# Mutating a nanobody against a bacterial DUF1841 family protein

Target, a bacterial DUF1841 family protein (possibly one domain of it): MKKYDPHTAPVPEDWNLLDEAERIELIKRYHKKARVKLPNATLHAGIHTGVENQIAMGDETPVARTIERLLDEGLDRHDALHAVGAALAHHIHAIMANPETAPGEDAYYQELEALTARKWRES

Starting nanobody (VHH): QVQLVESGGGLVQAGGSLRLSCAASGFTSPLDVLYWYRQAPGKEREWVAAINAGVGITEYADSVKGRFTISRDNAKNTVYLQMNSLKPEDTAVYYCYVNRRGHYWGQGTQVTVSA

In silico complex, binder last:
Amino acid sequence: MKKYDPHTAPVPEDWNLLDEAERIELIKRYHKKARVKLPNATLHAGIHTGVENQIAMGDETPVARTIERLLDEGLDRHDALHAVGAALAHHIHAIMANPETAPGEDAYYQELEALTARKWRES
Amino acid sequence: QVQLVESGGGLVQAGGSLRLSCAASGFTSPLDVLYWYRQAPGKEREWVAAINAGVGITEYADSVKGRFTISRDNAKNTVYLQMNSLKPEDTAVYYCYVNRRGHYWGQGTQVTVSA
């Protein structure tokens, strides 16, 4: 896989063959070409990678079906990835802020279920 | 099951460097966060640095920011703490820690920084 486009889901077999650094670099290249200015391009690419990894896990997480629902609600795939990515980033930061009392995975999944296309556009 | 084994501690002069390792088996979820804590004699255990395994988000305590770097080698299931510009105040037992359906602590590794 030599090119990443967030508007088209990667084939999981091709995605899974890449190492983490390759995934991050492909995502960074996309955002650079799209002229998206990011305060932390590597962190942004890492969050994208985390979301795409969860999609590639299929039904092991609710992420793939959350993305599909957001597409049905009218987001394009890149915006849906950002909406899930914001939830993922919020959850990771919450874990890091309170290591001994950190929220479990259920809090993350509840945040995903609360996402809507309308709320994302208003944010 | 998460298992954590620290290594790399030792004696070093102030201004020197040291790299700690935490071998972290069972660290497989994109939500997993590994922390370094330290405990100096007579003091409470304090957080030092954290890394999320799946995304690579890192955070540092103010007292070590700019001097310490946390990193991960996915192939070895190992998290590192590179400690530069060490001060006598950094003398402590350093522990790695994960909270994933339970609290998992390593055994600790001693770091001693001489003046």

The site consisted of a largely hydrophobic helical surface, including target L43, I47, I92, I95 and M96, and the neighboring loop from P99 to G104. CDR1 and CDR2 lay against the helices, while CDR3 met the loop. Numbering is sequential along each chain, with no antibody scheme.

All structures and binding effects here were computed, not measured. Each mutant was built on and compared with the reference, the best design up to that point.

## I51→F

Binder I51, in CDR2, only grazed target M96. The mutant ranked far worse and had no reliable docked structure. This position usually points into a nanobody's core, where a ring may have disturbed CDR2.

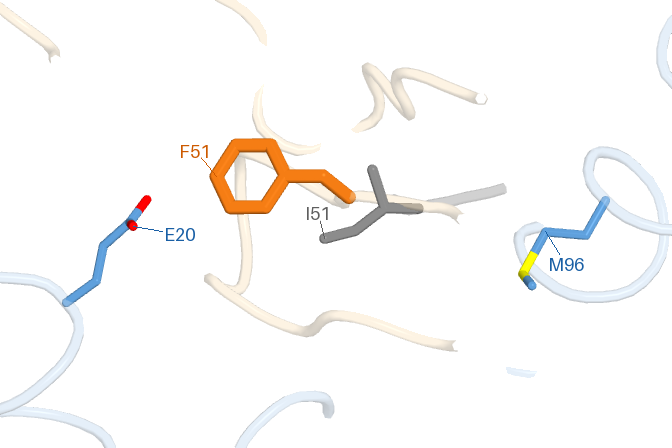
I51→F near target E20 and M96, with the old side chain gray, the new one orange and target residues blue. Throughout, dashed lines are the polar contacts of just the one model drawn; only those that persist from model to model count as bonds in the text.

## R101→G

Binder R101, in CDR3, had no consistent target contact. Glycine ranked better and became the reference. It brushed target A102, and framework N74 gained a hydrogen bond to target E20. Glycine's backbone freedom may have helped CDR3 settle against the target loop.

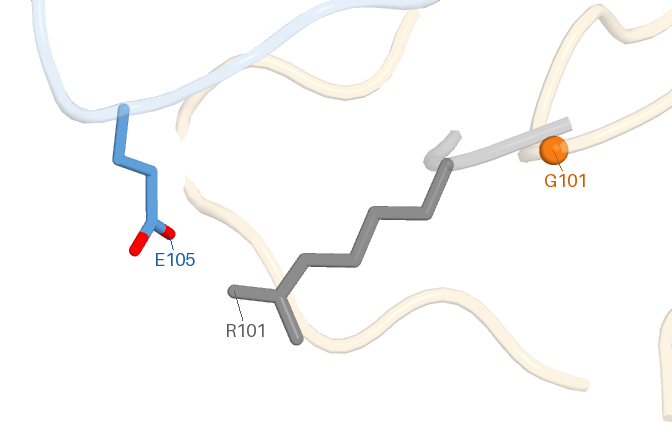
R101→G with target E105.

## T58→W

Binder T58, in CDR2, lightly touched target M96. Tryptophan was predicted to destabilize the complex greatly. It made the same faint contact, while binder N74 lost its bond to target E20 and binder N99 came off target A102. The local contacts did not explain so large a drop.

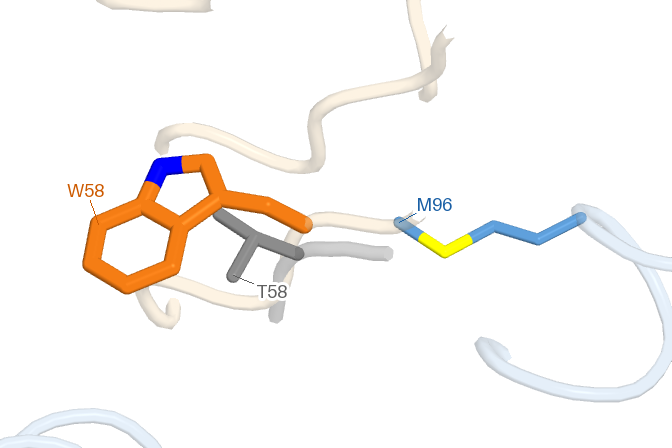
T58→W beside target M96.

## N52→L

Binder N52, in CDR2, packed against target I92. With leucine, predicted binding was sharply reduced and the docking became uncertain. Despite the hydrophobic neighbor, this spot may need a compact polar side chain.

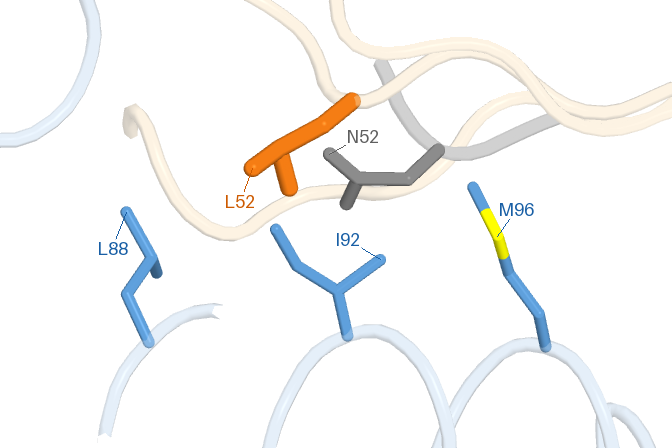
N52→L with target L88, I92 and M96.

## Y35→I

Binder Y35, in CDR1, hydrogen-bonded to the backbone of target I95 and rested on M96 and P99. Isoleucine ranked far worse, with no dependable pose. It lacks both the hydroxyl and the ring's reach, which probably mattered where this helix ends.

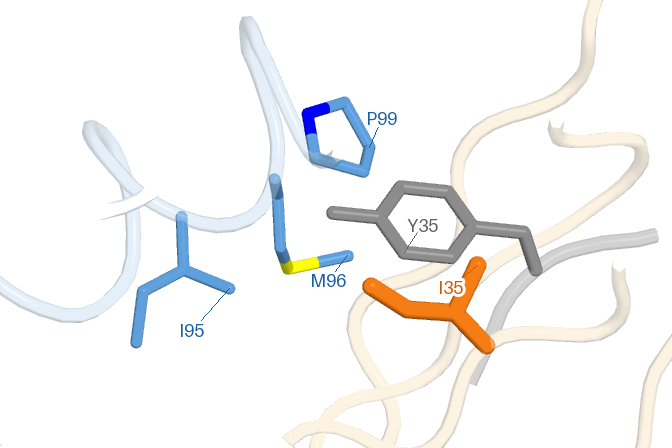
Y35→I with target I95, M96 and P99.

## N52→T

This mutation also replaced the binder asparagine against target I92. The mutant ranked far worse and could not be placed with confidence. Polarity alone was apparently not enough, and threonine's branch next to the backbone may have fitted poorly.

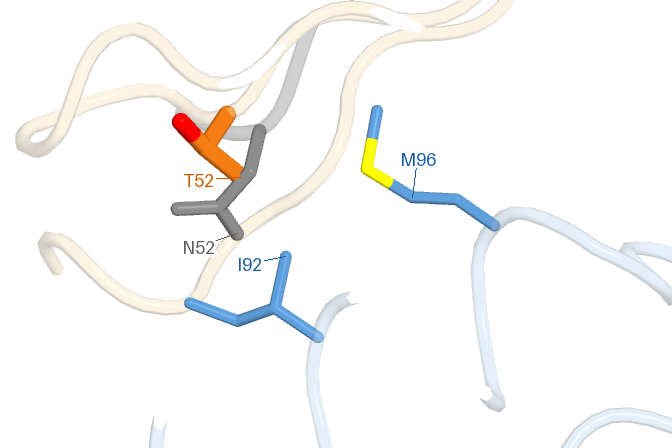
N52→T with target I92 and M96.

## V33→F, V55→L, I57→W and T58→W

Binder V33 packed on target I95 and M96, V55 on G46, I47, L88 and I92, and I57 on L43, A89, I92 and M96. Binder T58 skimmed M96. Predicted binding fell steeply, leaving no trustworthy pose. Four larger side chains may have overfilled the interface, although T58→W had already been costly alone.

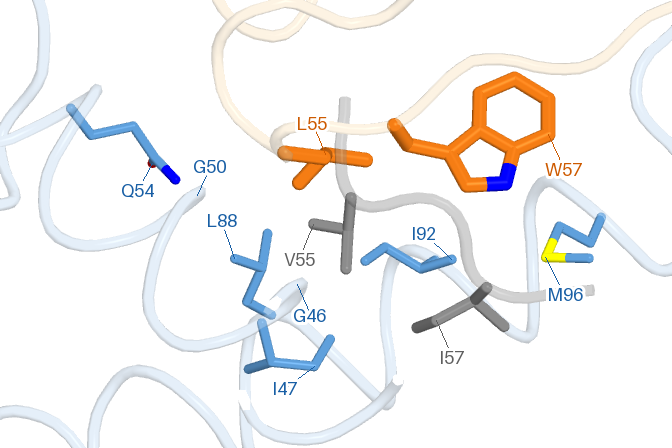
V55→L and I57→W with target G46, I47, G50, Q54, L88, I92 and M96.

## P30→K, D32→Q, E59→D and N99→D

Binder P30 lay on target Q54, and D32 grazed P103. Binder E59 hydrogen-bonded to target H93 and touched M96, while N99 bonded to the backbone of P99 and E100 and packed on A102. The set ranked far worse, without a convincing pose. No mutation was isolated, but aspartate has less reach than glutamate and cannot donate hydrogen bonds as asparagine does.

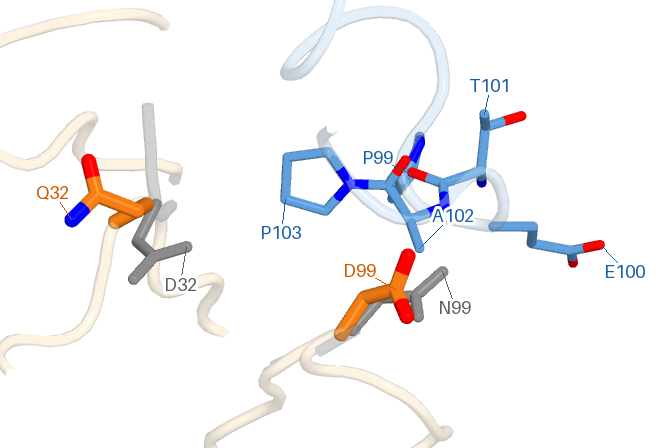
N99→D and D32→Q, laid onto the earlier pose, with target residues P99 to P103.

## L31→I, G54→Y, I57→Q and Y97→R

Binder L31 packed on target I95, E105 and Y108, and G54 brushed E20 and G50. Binder I57 covered target L43, A89, I92 and M96, while Y97 lay on P99 and bonded to its backbone.

The mutant ranked worse and docked differently. Binder Y54 packed on target E20, G46, G50 and I92, but Q57 kept only M96, and I31 and R97 had no stable contacts. The new packing apparently could not offset those losses.

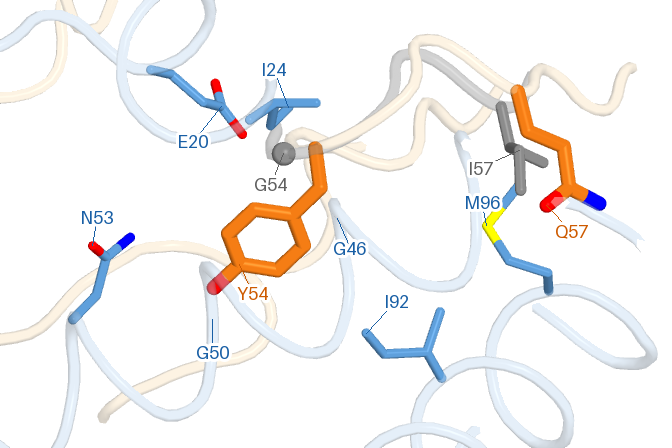
G54→Y and I57→Q, with the old binder laid onto the new pose, near target E20, I24, G46, G50, N53, I92 and M96.

## L31→F, Y35→N, Y97→R and G101→T

Binder L31 sat on target I95, E105 and Y108, the two tyrosines held the I95 to P99 stretch, and G101 grazed A102. Together, the mutations were predicted to destabilize the complex.

Binder F31 added target L88 and H91, but N35 only brushed P99, and R97 and T101 made no lasting contact. Binder N99 lost both backbone bonds, and A50 left target M96. Removing the tyrosines probably loosened the hold on the loop, obscuring any benefit from phenylalanine.

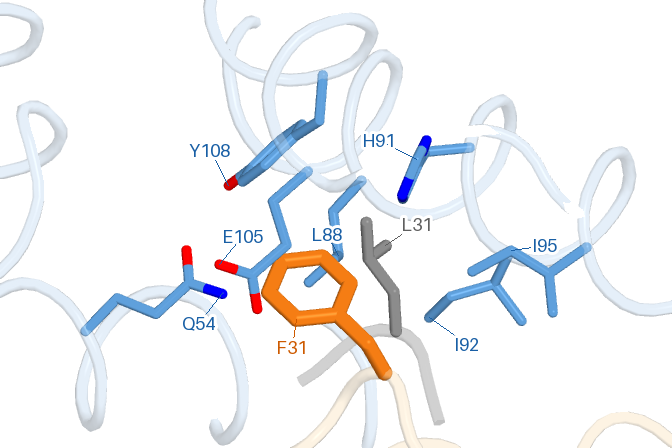
L31→F with target Q54, L88, H91, I92, I95, E105 and Y108.

## S29→T

Binder S29, in CDR1, hydrogen-bonded to target E105. Threonine ranked worse and made no steady contact. Binder L31, N74 and N99 also lost their contacts with target I95, E20 and A102, respectively. The extra methyl may have shifted CDR1.

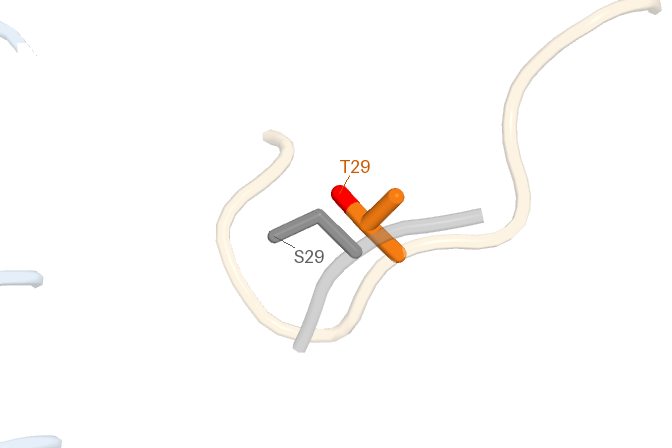
S29→T, with the old binder laid onto the new pose and no target residue close enough to draw.

## P30→V

Binder P30, in CDR1, rested against target Q54. Predicted binding improved with valine, making this the new reference. V30 kept target Q54 and reached L88, and binder N74 added packing on target E20. The added hydrophobic contact plausibly helped, even though binder S29 lost its bond to target E105.

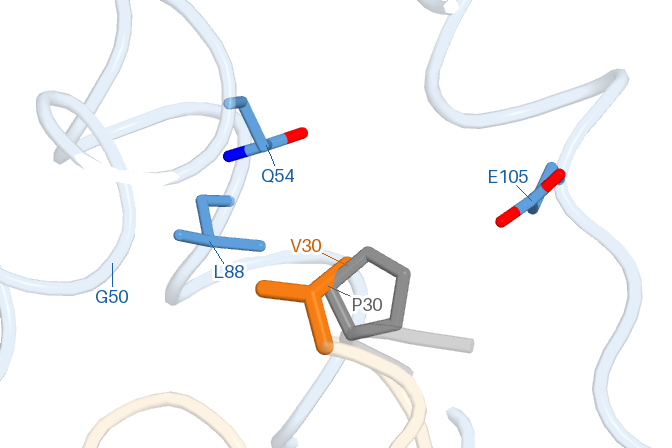
P30→V with target G50, Q54, L88 and E105.

## I51→T

Binder I51 still had only a glancing contact with target M96. Threonine ranked worse with that contact unchanged. As with phenylalanine, the cause may lie inside the nanobody, where isoleucine's size and hydrophobicity could support CDR2.

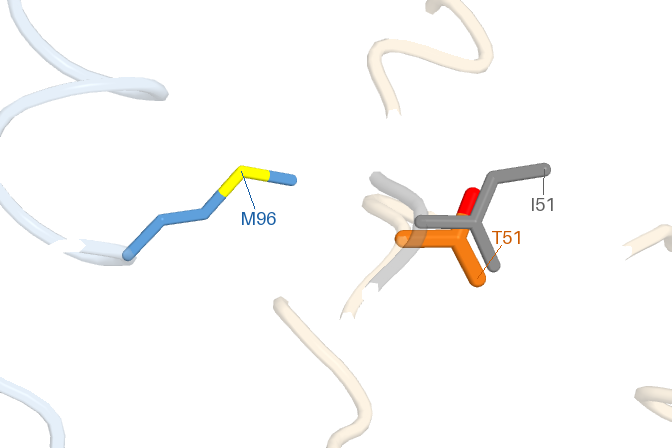
I51→T beside target M96.

## N52→S, A53→V, G54→K and H103→K

In CDR2, binder N52 packed on target I92, A53 had no regular contact, and G54 skimmed E20, G46 and G50. In CDR3, H103 lay against target E100. The combination was predicted to stabilize the complex and became the reference.

Binder K103 added a salt bridge to target E100, S52 kept I92, and V53 and K54 brushed E20, with K54 also grazing G46. Binder S29 regained its bond to target E105, while V55 lost G46 and L88. Positive charge near target glutamates is a plausible explanation, but no single mutation could be credited.

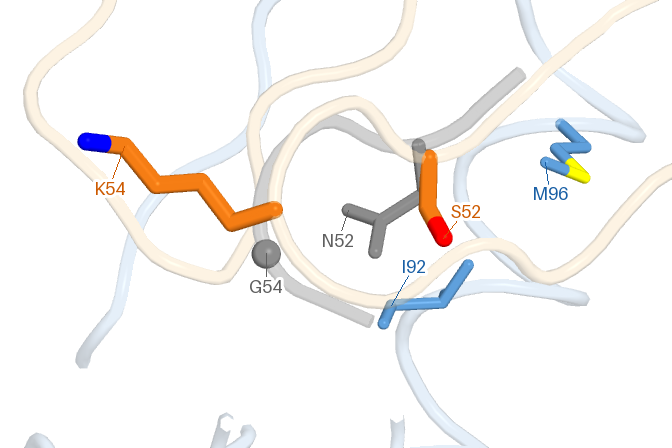
N52→S and G54→K with target I92 and M96.

## S52→H

Binder S52 sat against target I92. Histidine ranked far worse, and no pose was credible. Alongside the leucine and threonine results, this suggested a tight space that accepts serine or asparagine but not a ring, a hydrophobic bulge or an early branch.

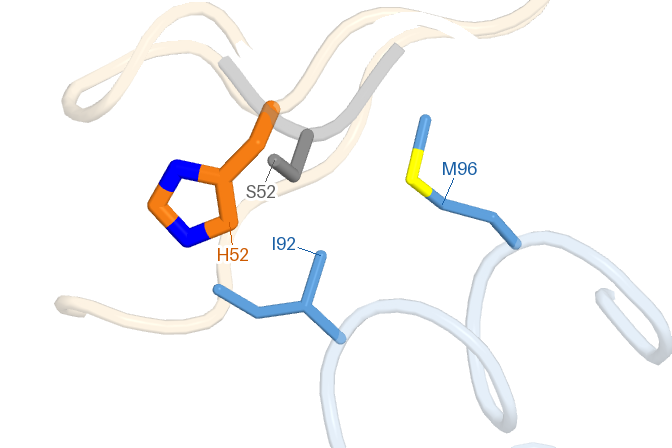
S52→H with target I92 and M96.

## K54→Q, G56→V, N99→G and K103→R

Binder K54 grazed target E20 and G46, and G56 grazed L43. Binder N99 bonded to the target's P99 and E100 backbone and packed on A102, while K103 paired with E100. Predicted binding was greatly reduced.

Binder Q54 merely brushed target E20 and N53, V56 did the same at E20 and I24, and G99 barely met the loop. Binder R103 bonded to the backbone of target E100 without a salt bridge. A weaker hold on the loop probably contributed, though the mutations were not separated.

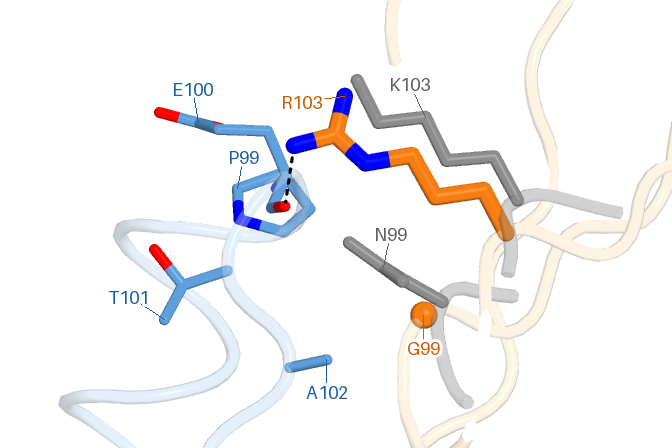
N99→G and K103→R with target P99, E100, T101 and A102.

## The final design

The best design carried P30→V, N52→S, A53→V, G54→K, R101→G and H103→K. It ranked far better than the start, with a confidently predicted interface.

Final sequence: QVQLVESGGGLVQAGGSLRLSCAASGFTSVLDVLYWYRQAPGKEREWVAAISVKVGITEYADSVKGRFTISRDNAKNTVYLQMNSLKPEDTAVYYCYVNRGGKYWGQGTQVTVSA

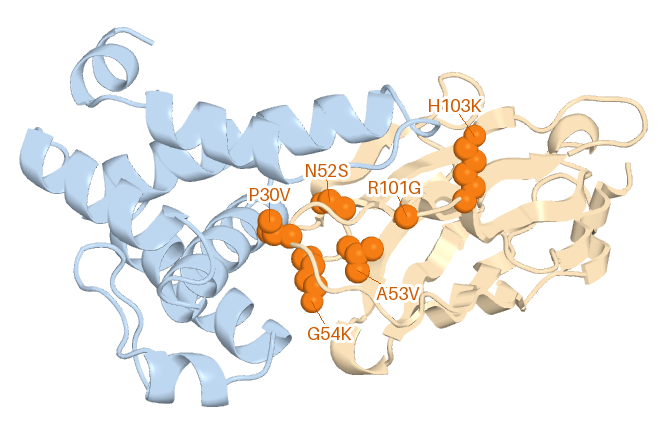
The final complex, with the target pale blue, the binder pale orange and side chains that differ from the start as orange spheres.

## What this target wants

On the helices, the predictions favored medium-sized aliphatic side chains at binder V30, L31, V33, V55 and I57, covering target L43, I47, L88, I92, I95 and M96. Against target I92, binder position 52 was best kept compact and polar, as serine or asparagine.

Along the helix end and loop, they favored binder Y35, Y97 and N99 for backbone hydrogen bonds, with glycine at 101. Of these three donors, only Y35 was tested alone. Polar partners completed the rim, with binder S29 at target E105, E59 at H93, K103 at E100, and framework R72 and N74 at E20.

The predictions argued against replacing binder I51 or Y35, or placing threonine at 29, tryptophan at 58, or leucine, threonine or histidine at 52. Sets of mutations that added bulk across the hydrophobic patch or removed the backbone hydrogen bonds also fared poorly.